# Antibody Fv designs against a winged helix-turn-helix protein

Target, a winged helix-turn-helix domain-containing protein from Bacillota (possibly one domain of it): MKFAIRDEMIHLPLKQFELVFELAKHPEQIFSREQLIEKIWGMDYDGFDRTVDVHIKRIRENLGHLPGFKVVTVRGLGYKVEVE

Starting Fv: VH: EVQLQQSGPELVKPGASVKISCKASGYTFTKYAMNWVKQSPEKSLEWIGEMIPLVGKVTYNQNFKAKATLTVDQSSSTAYMQLKSLTSEDSAVYYCARLNLYSTEDDDYGMDVWGTGTTVTVSS VL: DIQMTQSPASLSASVGATVTITCRTSENIDNELAWYQQRQGKSPQLLVYAASKLADGVPSRFSGSGSGTQYSLKINSLQSEDVARYYCQHTLSRPITFGGGTQLEIK

Folding the sequences together gives this model.
């Protein structure tokens, strides 16, 4: 999946793109792992809770250093994005 | 300057309760989780639990679930720990310590600021 | 619960020496390890986080290293003000646990 963030062309696998896009719809909103699983993998997903964590790690690796765009871990609560 | 100021020493009788305060200053209170730690007379450290003031979420060490209650007053940037049904084994120094809630890496930052400590002495 | 085995329990060394304190964990903690210094009568102070990153204001003679289940705190050029009790701690999961501590003395 190709798209642009901050004038950079980004290539992400489909699930990583869906995850980043969902977070970016509402910058600063904290999404729990359960919310992200439900939205991206569906309500009947029966995989491991840490699926989101693995995908976030891969997103950070693929996005690298992007000024003004951060995927933020909120310890004990979930994830959000910050945009400047 | 970042500070965690704890309430003063407590001398109490067995069976009593105490409520320890931890007043935060010099930082945005909701950007950190507040942790509580017991230091025994033998100097061992035990984690009691964690309060996330942003949403009021509490996580307890199973060993302290029946002993401790963690609360917070966001408007005064103050965390509280109540200890109930005190025995001589509860005599210890109790610390609050903050932990950064946010990270853009997969690393924790450690407990970078600790409170002044509150000595609780349970008399016989 | 993740067990933290710290060694030695006590150690004595001369000013100027290099000392090493170790912390072994019962499972991989992915470098989510911190070291604390507690001087007598004082609150603990953070020395190292993320296994190897120095906290602000900590002298460069302190260093952390390790990975997986084995971690170390090293103090080069030991100073008299380094007399303290040292603890390791993980932050990977809850409950958070601490090592048993190491008492450092000057001989």
């Amino acid at each position: 999946m190709k798209f642009a963030i901050r004038d950079e062309m980004i290539h992400l696998p489909l699930k990583q793109f869906e995850l980043v896009f969902e977070l970016a719809k509402h910058p600063e909103q904290i999404f729990s792992r359960e919310q992200l699983i439900e939205k991206i993998w569906g309500m009947d997903y029966d995989g491991f809770d840490r699926t989101v964590d693995v995908h976030i790690k891969r997103i950070r690796e693929n996005l690298g250093h992007l000024p003004g765009f951060k995927v933020v871990t909120v310890r004990g609560l979930g994830y959000k994005v910050e945009v400047e | 300057e970042v500070q965690l100021q704890q309430s003063g020493p407590e001398l109490v009788k067995p069976g009593a309760s105490v409520k320890i305060s931890c007043k935060a200053s010099g930082y945005t209170f909701t950007k950190y989780a507040m942790n509580w730690v017991k230091q025994s007379p033998e100097k061992s450290l035990e984690w009691i639990g964690e309060m996330i003031p942003l949403v009021g979420k509490v996580t307890y060490n199973q060993n302290f679930k029946a002993k401790a209650t963690l609360t917070v007053d966001q408007s005064s940037s103050t965390a509280y720990m109540q200890l109930k049904s005190l025995t001589s084994e509860d005599s210890a120094v109790y610390y609050c310590a903050r932990l950064n809630l946010y990270s853009t890496e997969d690393d924790d930052y450690g407990m970078d600021v600790w409170g002044t400590g509150t000595t609780v002495t349970v008399s016989s | 619960d993740i067990q933290m085995t710290q060694s030695p329990a006590s150690l004595s060394a001369s000013v100027g020496a290099t000392v090493t304190i170790t912390c072994r964990t019962s499972e991989n903690i992915d470098n989510e390890l911190a070291w604390y210094q507690q001087r007598q009568g004082k609150s603990p102070q953070l020395l190292v986080y993320a296994a190897s990153k120095l906290a602000d204001g900590v002298p460069s003679r302190f260093s952390g290293s390790g990975s997986g289940t084995q971690y170390s705190l090293k103090i080069n050029s030991l100073q008299s003000e380094d007399v303290a009790r040292y603890y390791c701690q993980h932050t990977l999961s809850r409950p958070i646990t601490f090592g048993g501590g190491t008492q450092l003395e000057i001989k």

Numbering is sequential along each chain. Binder residues are labelled VH or VL, and unlabelled residues belong to the target.

In the starting complex, CDR-H3 lay along the target strand running from Lys70 to Val74, reaching Arg60 on a helix and Arg75 in the following loop. CDR-H2 met Gly76 and Leu77. All structures and binding outcomes here were computed, not measured. Each design was built on and compared with the reference, the best design up to that point.

## VH Y102V+T104E

Modelling suggested that VH Y102V+T104E severely hindered recognition of the target. In CDR-H3, VH Tyr102 had rested against Val72, Val74 and Lys80, while VH Thr104 touched Lys70 and hydrogen-bonded to Arg60 through its backbone. The variant could not be placed reliably, so neither mutation could be singled out.

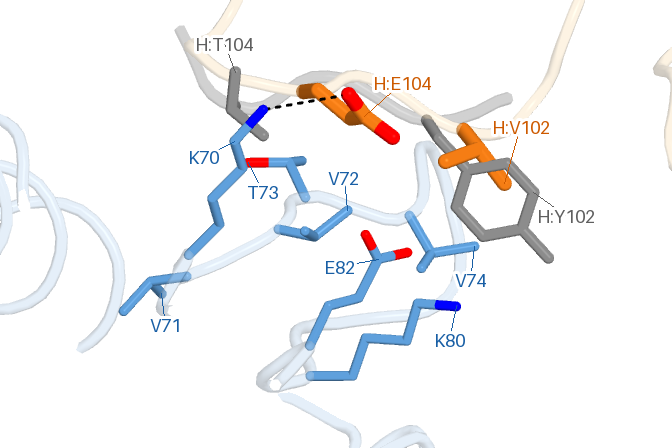
VH Y102V+T104E near target Lys70, Val72, Val74 and Lys80, with old side chains gray, new ones orange and target residues blue. In every panel, a dashed line is a polar contact in that particular model; the discussion ignores those that don't recur across predictions.

## VH L99V+E105D

VH L99V+E105D was thought to leave the binder better able to bind. In CDR-H3, VH Val99 met Arg75, which the leucine had not steadily reached, and VH Asp105 made a backbone hydrogen bond to Arg60, which the glutamate had only grazed. VH Glu50 in CDR-H2 also gained packing and a salt bridge with Arg75, perhaps because the smaller valine left room. This design became the reference.

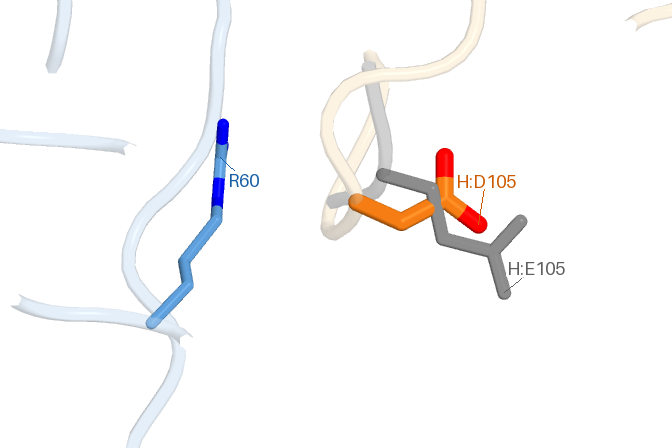
VH E105D beside target Arg60.

## VH K57G

In the prediction, VH K57G made the binder less sticky toward the target. This CDR-H2 lysine had hydrogen-bonded to the backbone of Gly76, whereas glycine made no lasting contact. Losing that bond probably explained the decline, and the reference stood.

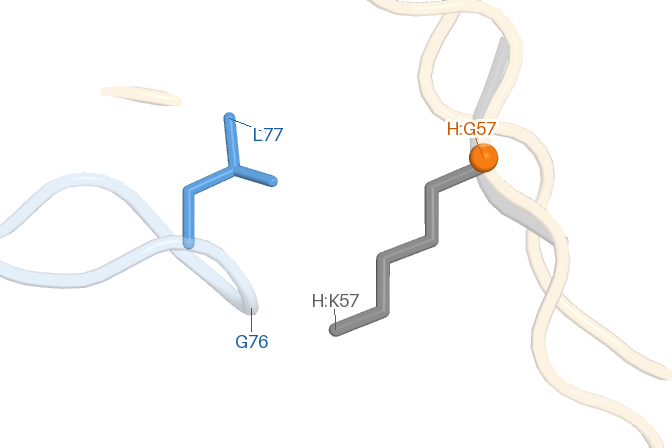
VH K57G near target Gly76 and Leu77.

## VH N100D+S103N

Predicted affinity was compromised by VH N100D+S103N. In CDR-H3, VH position 100 only brushed Arg75 as either residue, so the new charge earned no salt bridge. VH Asn103 kept the serine's backbone hydrogen bonds to Arg60 and Thr73. The contacts did not explain the loss.

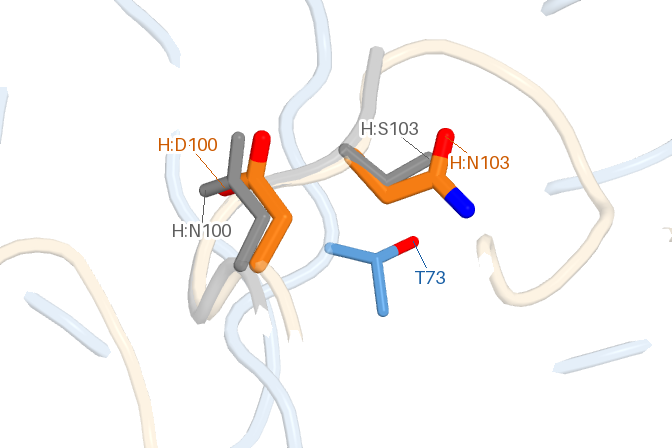
VH N100D+S103N with target Thr73.

## VH I52D+D105W

The affinity of VH I52D+D105W was estimated to be far below that of the reference. VH Ile52 in CDR-H2 had covered Gly76 and Leu77, and VH Asp105 had bonded to Arg60. No dependable binding mode emerged. A carboxylate would plausibly suit the nonpolar patch poorly, though the bulky tryptophan may also have contributed.

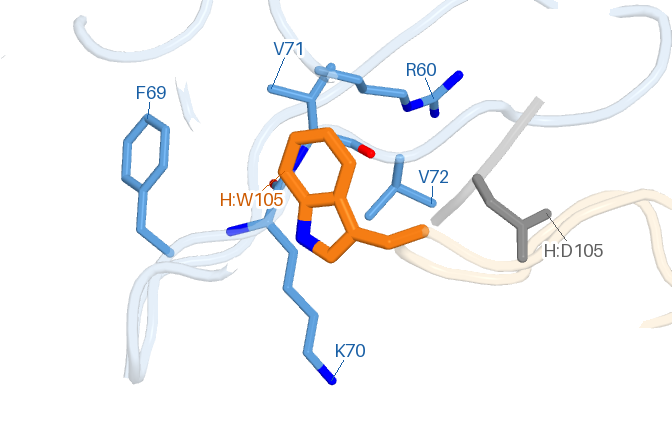
VH D105W laid onto the earlier design's pose, near target Arg60 and Phe69 to Val72.

## VH V55F

The model indicated that VH V55F hindered recognition. In CDR-H2, phenylalanine kept the valine's contact with Leu77 and reached Ile30 as well, but VH Ile52 lost its hold on Gly76 and Leu77. The larger ring appeared to gain surface at its neighbour's expense.

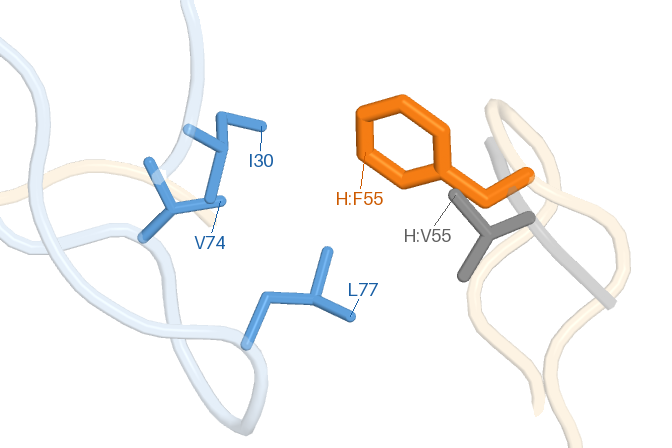
VH V55F with target Ile30, Val74 and Leu77.

## VL L92Y

VL L92Y was expected to leave the Fv better able to bind. The CDR-L3 leucine had made no consistent contact, whereas tyrosine lay against the target's loop residue Arg50 and hydrogen-bonded to it through the backbone. VL Glu32 in CDR-L1 gained a salt bridge to the same arginine. An aromatic ring and a nearby acid both suit arginine, which probably accounted for the gain. This design became the reference.

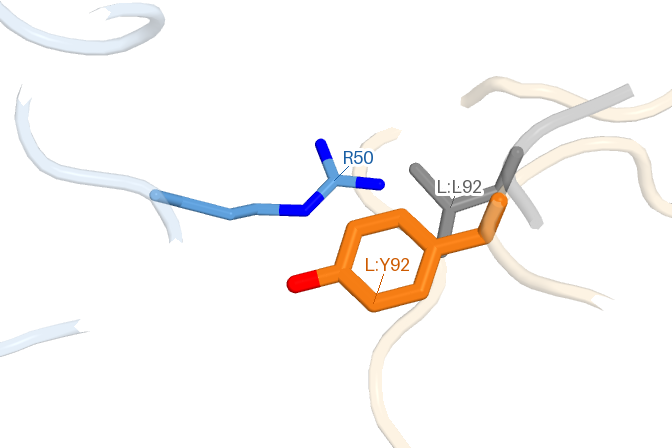
VL L92Y beside target Arg50.

## VH D106Y + VL R94S

VH D106Y + VL R94S rendered the modelled binder less sticky. VH Asp106 in CDR-H3 had touched target Lys57 and formed a salt bridge with Arg60; tyrosine did neither. VH Asp107 took over the bridge and VH Thr104 reached Val72, but the VH Asp105 bond to Arg60 and the VH Ile52 contact with Leu77 disappeared. In CDR-L3, serine removed the like charge of VL Arg94 near Arg75, yet any relief seemed outweighed.

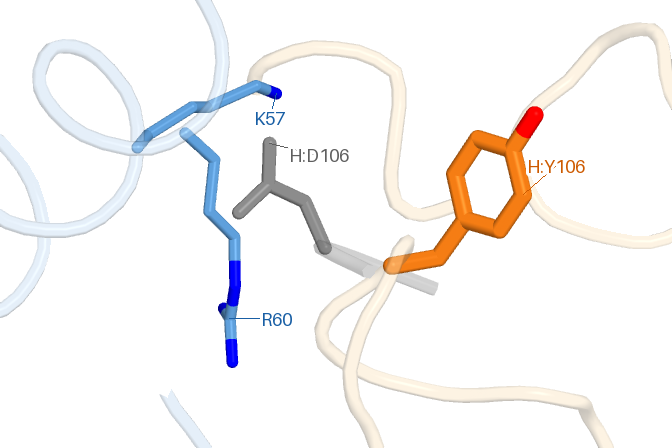
VH D106Y near target Lys57 and Arg60.

## VH S103D+T104D

Computed affinity was heavily compromised by VH S103D+T104D. The original residues had tied the CDR-H3 backbone to Arg60 and Thr73, and the variant had no trustworthy placement. More acids in an already acidic loop may have disturbed its shape, despite the basic residues opposite.

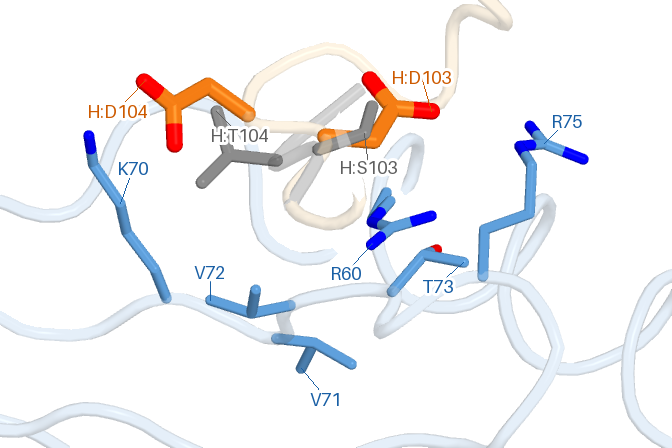
VH S103D+T104D with target Arg60, Lys70, Thr73 and Arg75.

## VH V99Q+D105W

The estimated affinity of VH V99Q+D105W was lower than that of the reference. VH Gln99 kept the contact with Arg75 and added a hydrogen bond, but VH Glu50 stopped packing against that arginine. VH Trp105 exchanged the backbone bond to Arg60 for contacts with Arg60, Gly64 and His65, including a hydrogen bond to His65. The new contacts apparently did not repay those lost.

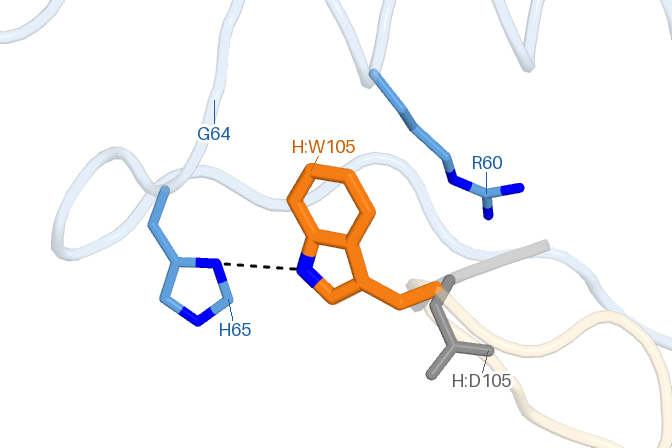
VH D105W with target Arg60, Gly64 and His65.

## VH S103E+D108N

The prediction suggested that VH S103E+D108N greatly hindered recognition. VH Glu103 preserved the backbone bonds and leaned on Thr73, but neighbouring VH Thr104 lost its bond to Arg60. Further along CDR-H3, VH Asn108 merely skimmed Arg75, where the aspartate had formed a salt bridge. This design could not separate the two effects.

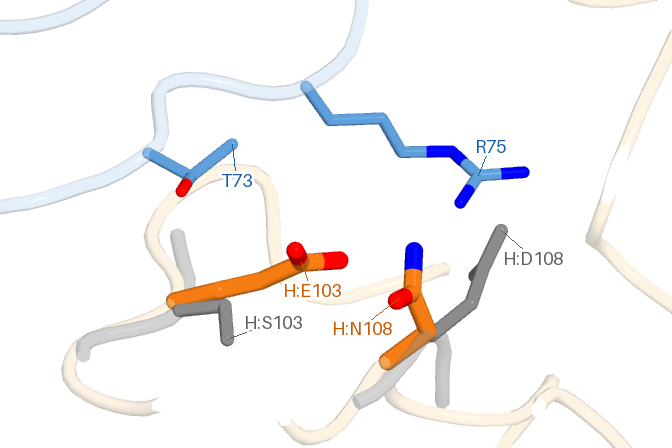
VH S103E+D108N with target Thr73 and Arg75.

## VH Y102Q+D105W

VH Y102Q+D105W was thought to leave the binder far less able to bind. It replaced the ring over Val72 and Val74 and the aspartate bonded to Arg60, and no reliable complex resulted. Since VH Trp105 had allowed a defined complex alongside VH Gln99, suspicion fell mainly on the missing tyrosine.

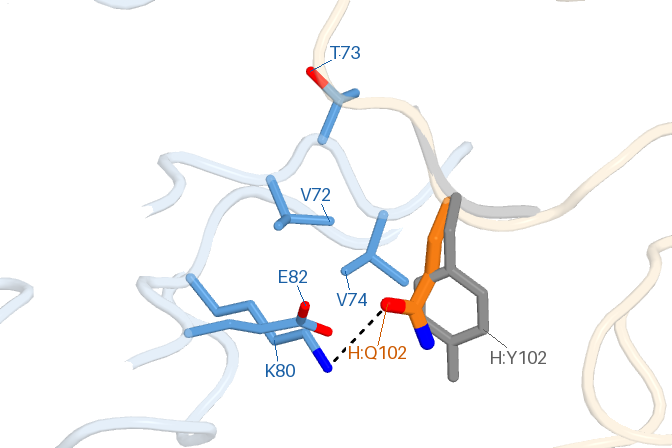
VH Y102Q near target Val72, Val74 and Lys80.

## VH Y102V+D106G

In the model, VH Y102V+D106G made the binder much less sticky. VH Val102 scarcely reached Val72 and Thr73, suggesting it was too short to replace the ring. VH Gly106 gave up the Arg60 salt bridge and the contact with target Lys57, and VH Asp105 lost its bond to Arg60. Both strand and helix contacts had eroded.

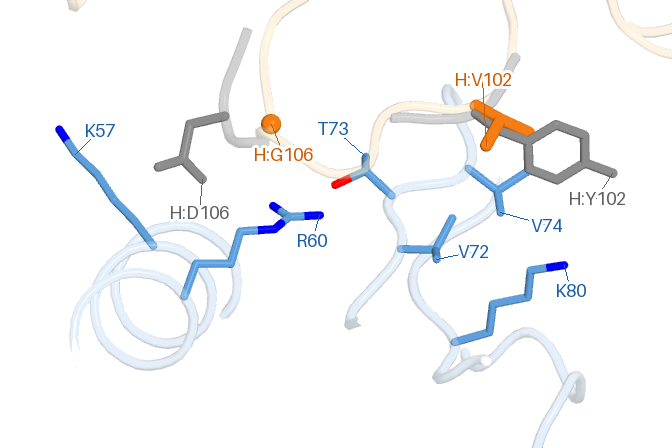
VH Y102V+D106G with target Lys57, Arg60, Val72 and Val74.

## VH V99L+S103D

Predicted affinity fell sharply with VH V99L+S103D. VH Asp103 kept its backbone bonds and gained packing and a salt bridge with Arg75, while VH Asp105 settled against Arg60. However, VH Leu99 and VH Glu50 both lost Arg75, and VH Thr104 lost its Arg60 bond. The new salt bridge seemed a poor substitute for that network.

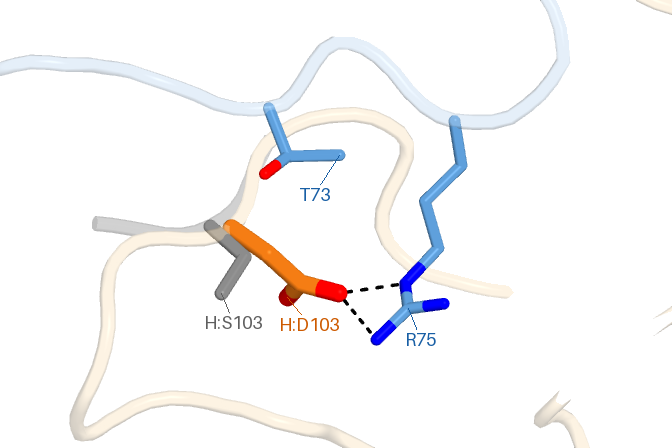
VH S103D with target Thr73 and Arg75.

## VH D108S + VL T91S

The affinity of VH D108S + VL T91S was estimated to exceed that of the reference. VH Ser108 gave up the aspartate's salt bridge to Arg75, and VL position 91 in CDR-L3 made no sustained contact before or after. The contacts did not explain the gain, and neither mutation could be credited alone, but that bridge was evidently dispensable here. This design became the reference.

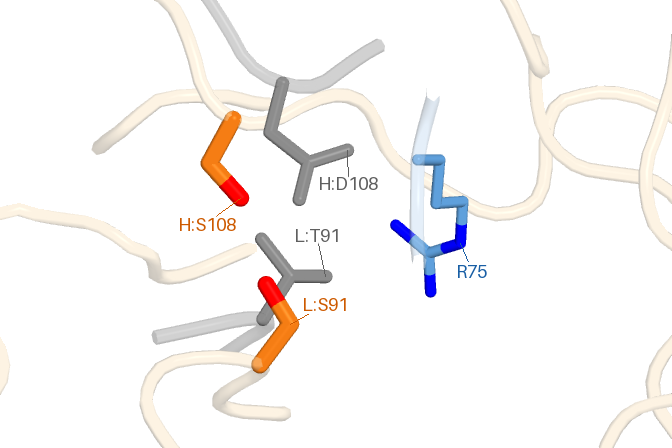
VH D108S + VL T91S near target Arg75.

## VH V99L+D105E

Modelling suggested that VH V99L+D105E, which restored both starting residues, strongly hindered recognition. VH Leu99 still touched Arg75, VH Glu105 kept the backbone bond to Arg60, and VL Tyr92 added a hydrogen bond to Arg50. However, VH Glu50 lost its packing and salt bridge with Arg75, probably part of the cost.

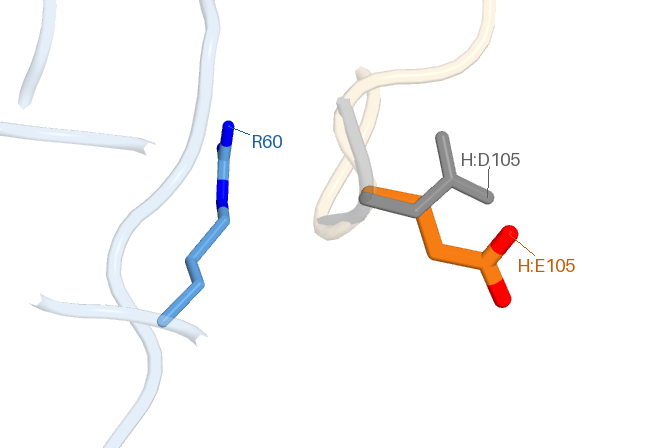
VH D105E beside target Arg60.

## VH V99L

VH V99L alone was expected to leave the binder less able to bind. Leucine lost the valine's contact with Arg75, which also parted from VH Glu50 and from the like-charged VL Arg94. This supported the idea that valine lets Arg75 pair with VH Glu50. The milder decline than with VH V99L+D105E implied that VH Asp105 also helped.

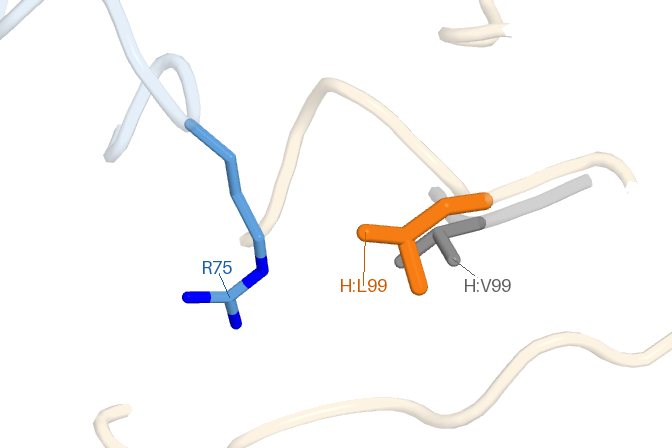
VH V99L near target Arg75.

## The final design and what the target wants

The best design carried VH L99V+E105D+D108S and VL T91S+L92Y. It was predicted to bind far better than the starting Fv, with a confidently modelled interface.

Final Fv: VH: EVQLQQSGPELVKPGASVKISCKASGYTFTKYAMNWVKQSPEKSLEWIGEMIPLVGKVTYNQNFKAKATLTVDQSSSTAYMQLKSLTSEDSAVYYCARVNLYSTDDDSYGMDVWGTGTTVTVSS VL: DIQMTQSPASLSASVGATVTITCRTSENIDNELAWYQQRQGKSPQLLVYAASKLADGVPSRFSGSGSGTQYSLKINSLQSEDVARYYCQHSYSRPITFGGGTQLEIK

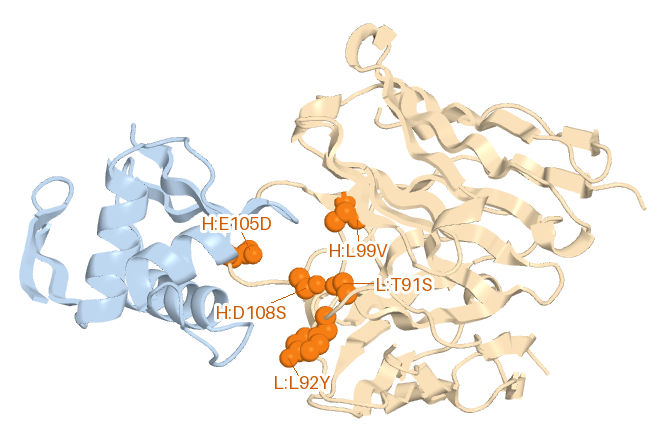
The whole final complex, with the target pale blue, the binder pale orange and side chains that differ from the start as orange spheres.

The predictions favored a distinct setting for each of the target's exposed arginines. Arg75 was best served by compact VH Val99 and acidic VH Glu50, with VH Leu101 bonded to its backbone. Arg60 suited the backbone of VH residues 103 to 105, a short acid at VH 105 and a salt bridge from VH Asp106. Arg50 suited aromatic VL Tyr92 together with acidic VL Glu32.

Along the strand, the models favored tyrosine at VH 102 over Val72 and Val74, and small serine at VH 103 opposite Thr73, although both were changed only alongside other mutations. At Gly76 and Leu77, they favored aliphatic VH Ile52 and VH Val55, with VH Lys57 as a hydrogen-bond donor.

The predictions argued against extra bulk at VH 55 or 99, and every design with tryptophan at VH 105 or an added acid at VH 52, 100, 103 or 104 lost ground. Despite the basic site, they favored preserving the existing bonds to Arg60 and Arg75 from the residues above over adding more negative charge.